# Editing an antibody against a Leptospira anti-sigma factor antagonist

Our target was the anti-sigma factor antagonist from Leptospira, possibly just one domain of it: MKIIVNESDLTYEGLSDFHRKITELIDKTEIDLLLDFHKISMTLDSSTIGELMKFHSLMKAKHLTLRLINVNKLTRTVFRLNKLDSILAFEDSIPS

Our starting binder was this antibody Fv: VH: QVQLVQSGPEVKKPGASVKVSCKASGYTFTDYSISWVRQAPGQGLEWLGWISPSDGTTNYAQKFQGRVTMTTDTSTSTASMELRSLRSDDTAVYYCARSFAFFIPGLRFFFSEPFDPWGQGTLVTVSS VL: DIQMTQSPVSLSASVGDRVTITCRASQSVIANLNWYQQKPGRAPKLLIYYVSALQTGGPSRFSGRGSETEFSLTISSLQPEDFATYYCQQLSSLSITFGQGTKLEIK

Predicted structure:
């Protein structure tokens, strides 16, 4: 199941609604969830990273994987330097 | 099954120290963190801090900075919490709980999973 | 530190009642809010996490909702085993805090 992330989802005002939207999908899904960041040019902030970690934990509890695609190079570098890439699953631009 | 089993009750005098242990089983000890929480008689829950067994990283609640030390022994899958300079208001049941905590100081980022499961609790009584 | 204020502090209700317990944060907590149930002489037990996710094996009569500073736990139809103290917990920053608890008693 693939979800395109919009910049409006990641604003301070939008983040609570984004949490609700994604957690409702996680509750219903029987397959892996893909979050597509191709519209996101900025580095992900700590609040967004926190949401991704929660979504990861919820998917793991169902024995499923949260997958992140089209994450920009700067964000991926920050994640790698802080070992977030050992927790969150990243893919380069290729849908499965 | 995942279990946390704590050491037995302790009676201490003011000024002493206490060490409470928590033995984990049923999961990979180094994949998770251990949090410590206390509950004074008839009172609510108060978090003391957490420790990550994989690298020994700790984060203590400000109230307990300088008085608390948390350690782990991965060879026995055991976490320990030592509280020093005890006072009568330190009388409480002390719990360990499994969590997963991840902290990046440079990003001001903290993440923690909920606490599950909890140990059975250890009563520590501090009386003169 | 983020203060968590629960209301009511105590509540009397009957089996079958619908009950709502609230938890207010002194600062916004983005979905970092959990609920625990504690029976006398027992350790707390995880009930709901990340606002609304029910712990595996938990009874479906429990639900959570809220955002930012206002959160609630609802029991749709009280059962005898639900009489306990309920704590909210925030995990939003370096400091973890609990609400003071809401004691739910038989009327």

The site was a helical surface. The heavy chain's CDR-H3 lay across target S46, I49, M53, V78, L84 and I87, while the light chain met L15, H19, K54 and L58. Antibody residues carry H: or L:, target residues have no prefix, and numbering is sequential along each chain.

All structures and binding effects here were computed, not measured, and may be mistaken. Each variant was compared with the template, the best design up to that point.

## Variant 1

H:F100->K + H:F109->L gave a predicted loss. The original rings had rested against I87 and against S46, I49 and G50, respectively. The variant could not be placed reliably; perhaps a charged lysine suited nonpolar I87 poorly.

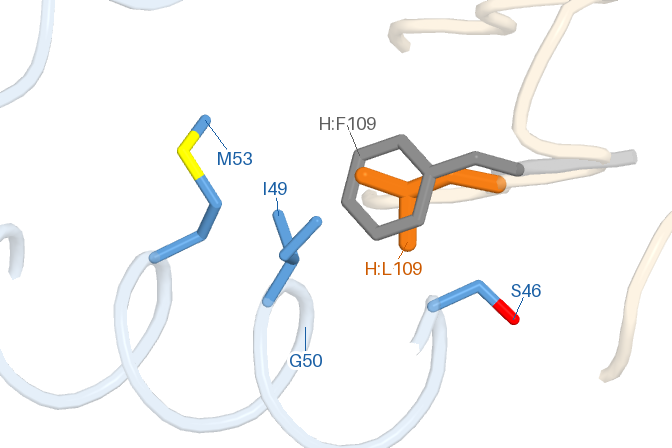
H:F109->L beside S46, I49, G50 and M53, with the old side chain gray, the new one orange and target residues blue. Each close-up shows one of several predicted models, with close polar atoms joined by dashes; the text follows the consensus of the predictions, so the two can differ.

## Variant 2

H:F100->Q + L:Y50->N ranked far lower. Polar amides replaced the ring against I87 and the ring against K54 and L58. Lost aromatic packing was a plausible cause, but the binding position remained uncertain.

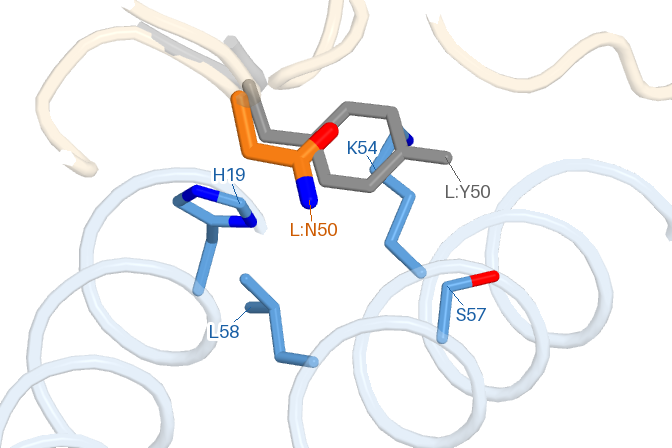
L:Y50->N overlaid on the template's pose, near H19, K54, S57 and L58.

## Variant 3

L:S28->Y + L:A53->Y was strongly disfavored by the calculation. The small originals had only grazed Y12 and L58, respectively. Tyrosines may have crowded these edges, though no dependable pose emerged to confirm that.

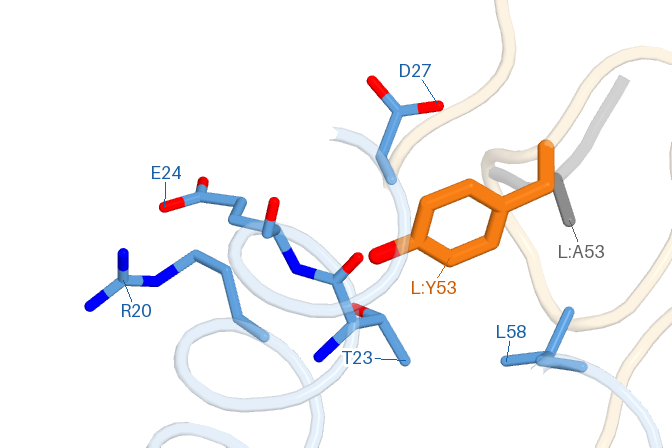
L:A53->Y overlaid on the template's pose, near R20, T23, E24, D27 and L58.

## Variant 4

L:A31->T + L:S52->L brought a large predicted gain. Alanine had simply leaned against H19 and K54; threonine hydrogen-bonded to both and to E51. Leucine reached R20 and T23, where serine had made no lasting contact. Either addition could have outweighed the lost backbone bond from L:I30 to K54. This became the template.

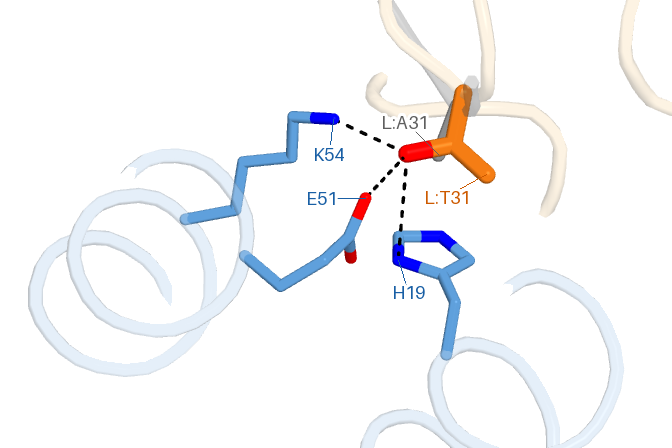
L:A31->T among H19, E51 and K54.

## Variant 5

L:I30->R + L:Y50->W was superior by the score. Isoleucine had been skimming L15, S47 and E51, whereas arginine lay against Y12 and hydrogen-bonded to its backbone. Tryptophan kept tyrosine's backbone bond to H19 and its contacts with K54 and L58, and its broader ring added S57. We carried both edits forward.

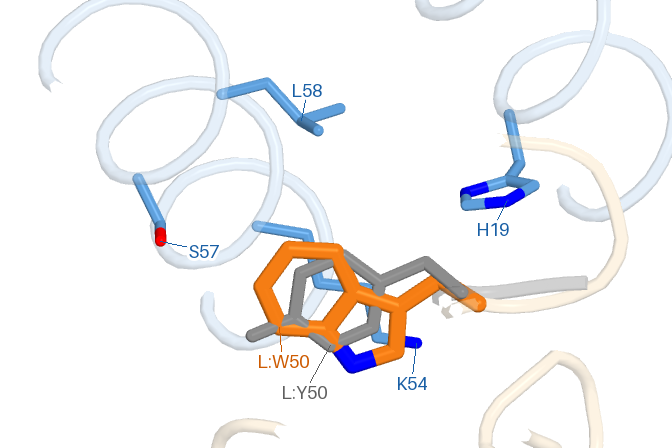
L:Y50->W beside H19, K54, S57 and L58.

## Variant 6

With H:F111->P + L:T31->V, the design ranked far lower. Proline removed the ring covering M53 and K54 and may have bent the loop. Valine resembled threonine but lacked a hydroxyl for E51 and K54. Without a trustworthy pose, both explanations remained guesses.

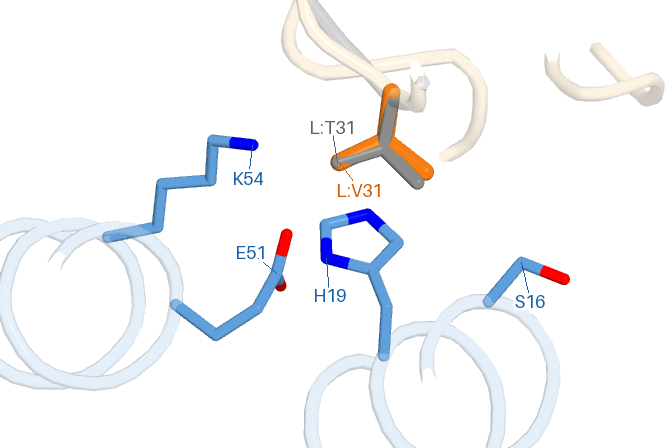
L:T31->V overlaid on the template's pose, near S16, H19, E51 and K54.

## Variant 7

H:F109->L + L:R30->G left the ranking about level, and the template stayed. Leucine held S46 and I49 but lost G50, while glycine gave up Y12. Both original side chains therefore seemed replaceable, casting suspicion on the lysine in variant 1.

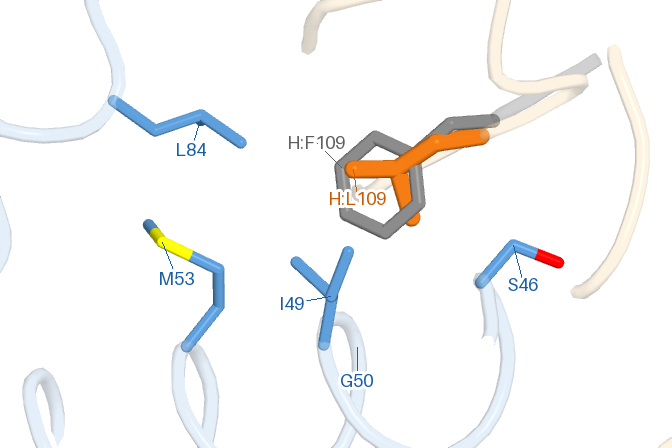
H:F109->L near S46, I49, G50, M53 and L84.

## Variant 8

L:S28->T + L:Y49->P scored essentially the same, so neither edit was kept. Threonine brushed Y12 as serine had. Proline largely surrendered tyrosine's contact with L58, but L:A53 met that residue and L:L54 gained a backbone bond to D27, possibly compensating.

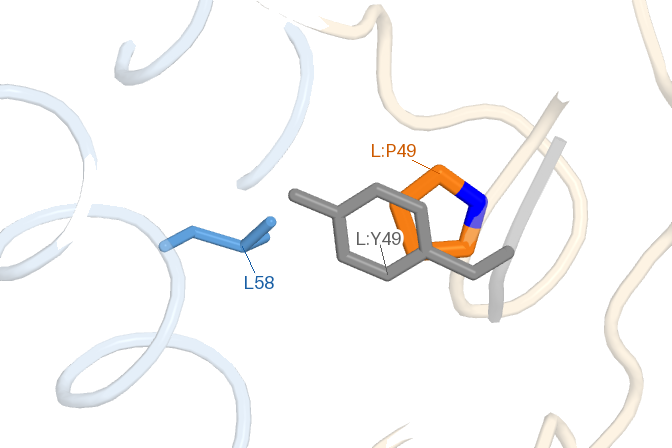
L:Y49->P beside L58.

## Variant 9

A large predicted loss followed H:L107->N + H:F109->D. Asparagine abandoned leucine's contacts with V78 and N82. Aspartate hydrogen-bonded to S46 but left I49 and G50, and H:I104 lost N82 and L84. One new bond apparently could not repay so much nonpolar packing.

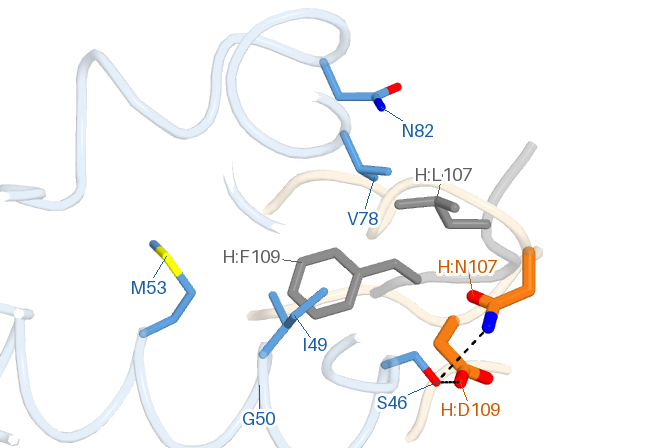
H:L107->N + H:F109->D near S46, I49, G50, M53, V78 and N82.

## Variant 10

H:L107->I + H:F111->V was inferior by the score. Isoleucine only skimmed V78 and N82, and valine lost the ring's hold on M53 and K54. Both edits stayed hydrophobic, suggesting that shape and reach mattered too.

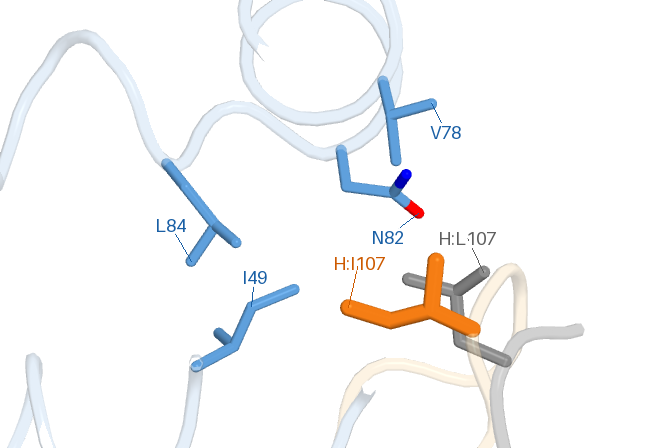
H:L107->I near I49, V78, N82 and L84.

## Variant 11

The calculation heavily disfavored H:I104->N + L:W50->Y. Asparagine made hydrogen bonds to N82 but lost isoleucine's contact with L84, tyrosine gave up S57, and H:L107 slipped off V78. Again, polar bonds seemed a poor exchange for hydrophobic cover.

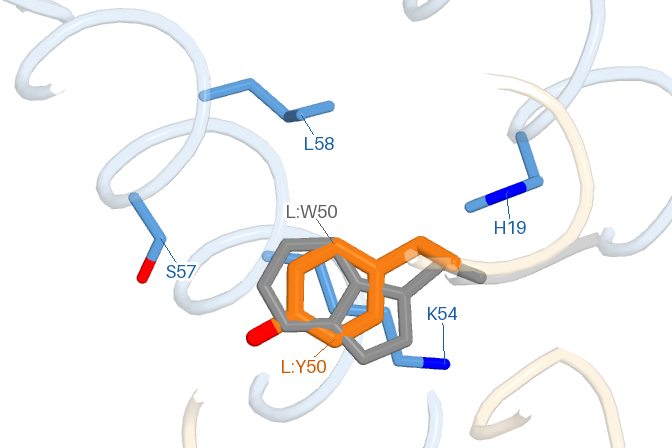
L:W50->Y beside H19, K54, S57 and L58.

## Variant 12

L:T31->Y + L:N32->G ranked lower. Tyrosine still lay against S16 and H19 but lacked threonine's bonds to E51 and K54, and glycine removed asparagine's bond to K54. Dismantling this polar network probably explained the drop.

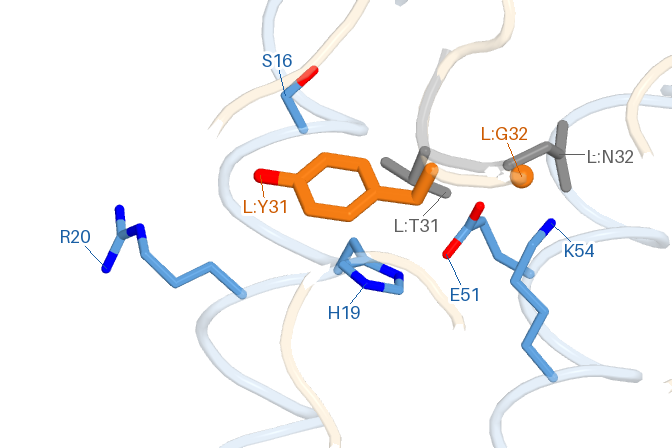
L:T31->Y + L:N32->G near S16, H19, R20, E51 and K54.

## Variant 13

H:I104->P + L:R30->E was far inferior by the score. Proline kept N82 but lost L84, H:L107 left V78, and glutamate dropped arginine's contacts with Y12. Glycine had been tolerated at L:30, so the proline or the new negative charge seemed likelier causes than losing arginine.

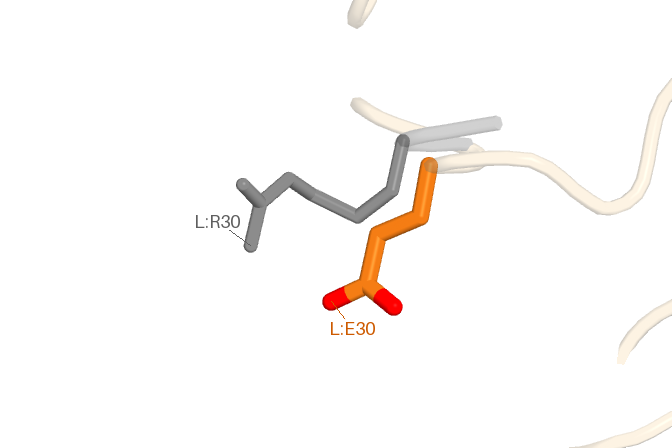
L:R30->E with the template overlaid on the new pose and no target residue near enough to draw.

## Variant 14

For H:L107->F + L:T31->N, the result was a predicted loss. Phenylalanine kept V78 and traded N82 for I49. Asparagine preserved the bonds to E51 and K54 but lost S16, while L:R30 lost its bond to Y12. Retaining the central hydrogen bonds was apparently not enough.

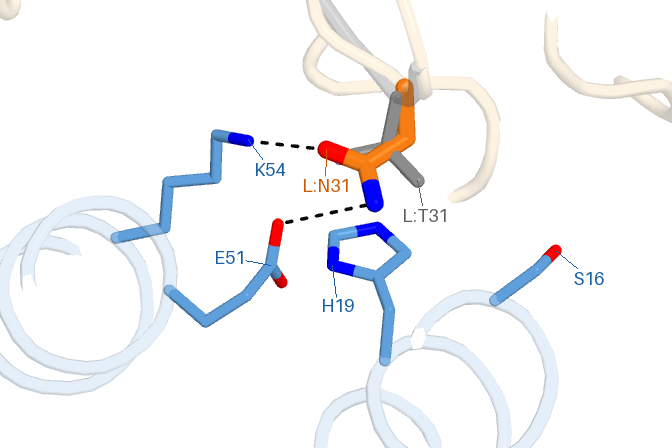
L:T31->N among S16, H19, E51 and K54.

## Variant 15

H:F102->L + L:L91->T was favored by the calculation and became the template. Leucine only grazed L84 and I87, where the ring had nestled, and neither residue at L:91 engaged the target. L:E68 gained a hydrogen bond to S16, but the contacts did not clearly explain the improvement.

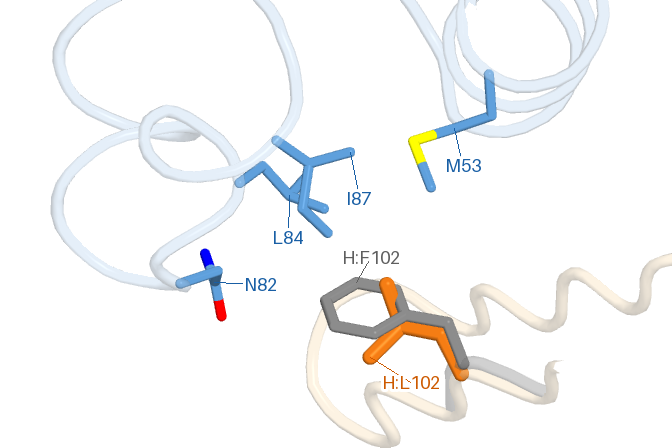
H:F102->L near M53, N82, L84 and I87.

## What this target wanted

The best design was variant 15, which combined H:F102->L with L:I30->R + L:A31->T + L:Y50->W + L:S52->L + L:L91->T. It ranked far higher than the start, with a confidently predicted interface.

Final sequence: VH: QVQLVQSGPEVKKPGASVKVSCKASGYTFTDYSISWVRQAPGQGLEWLGWISPSDGTTNYAQKFQGRVTMTTDTSTSTASMELRSLRSDDTAVYYCARSFALFIPGLRFFFSEPFDPWGQGTLVTVSS VL: DIQMTQSPVSLSASVGDRVTITCRASQSVRTNLNWYQQKPGRAPKLLIYWVLALQTGGPSRFSGRGSETEFSLTISSLQPEDFATYYCQQTSSLSITFGQGTKLEIK

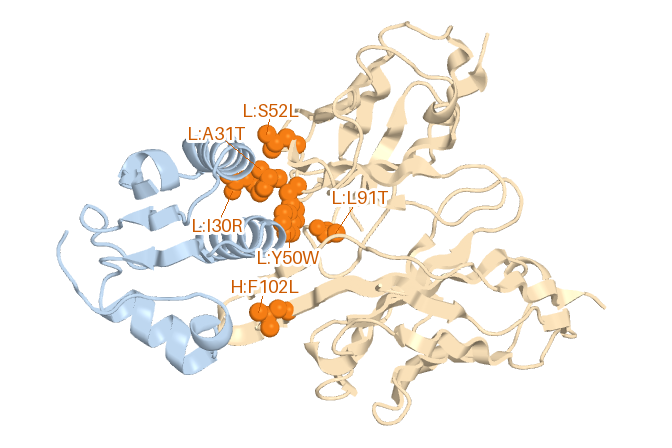
The final complex, with the target pale blue, the binder pale orange and side chains changed from the start as orange spheres.

Because edits came in pairs, the lessons for single positions were inferences. On the heavy chain, the predictions favored hydrophobic side chains of the right shape: H:I104 against N82 and L84, H:L107 against V78, phenylalanine or leucine at H:109 against I49, and H:F111 over M53 and K54.

On the light chain, they favored a compact polar pair, L:T31 and L:N32, with threonine bonding to E51 and both bonding to K54. Alongside these sat a broad aromatic, L:W50, over K54, S57 and L58, and L:L52 against R20, T23 and E24.

The predictions argued against polar replacements for the hydrophobic CDR-H3 residues, even when new hydrogen bonds formed. They also disfavored variants with proline at H:104 or H:111, without threonine at L:31 once it was in place, or with tyrosines at both L:28 and L:53.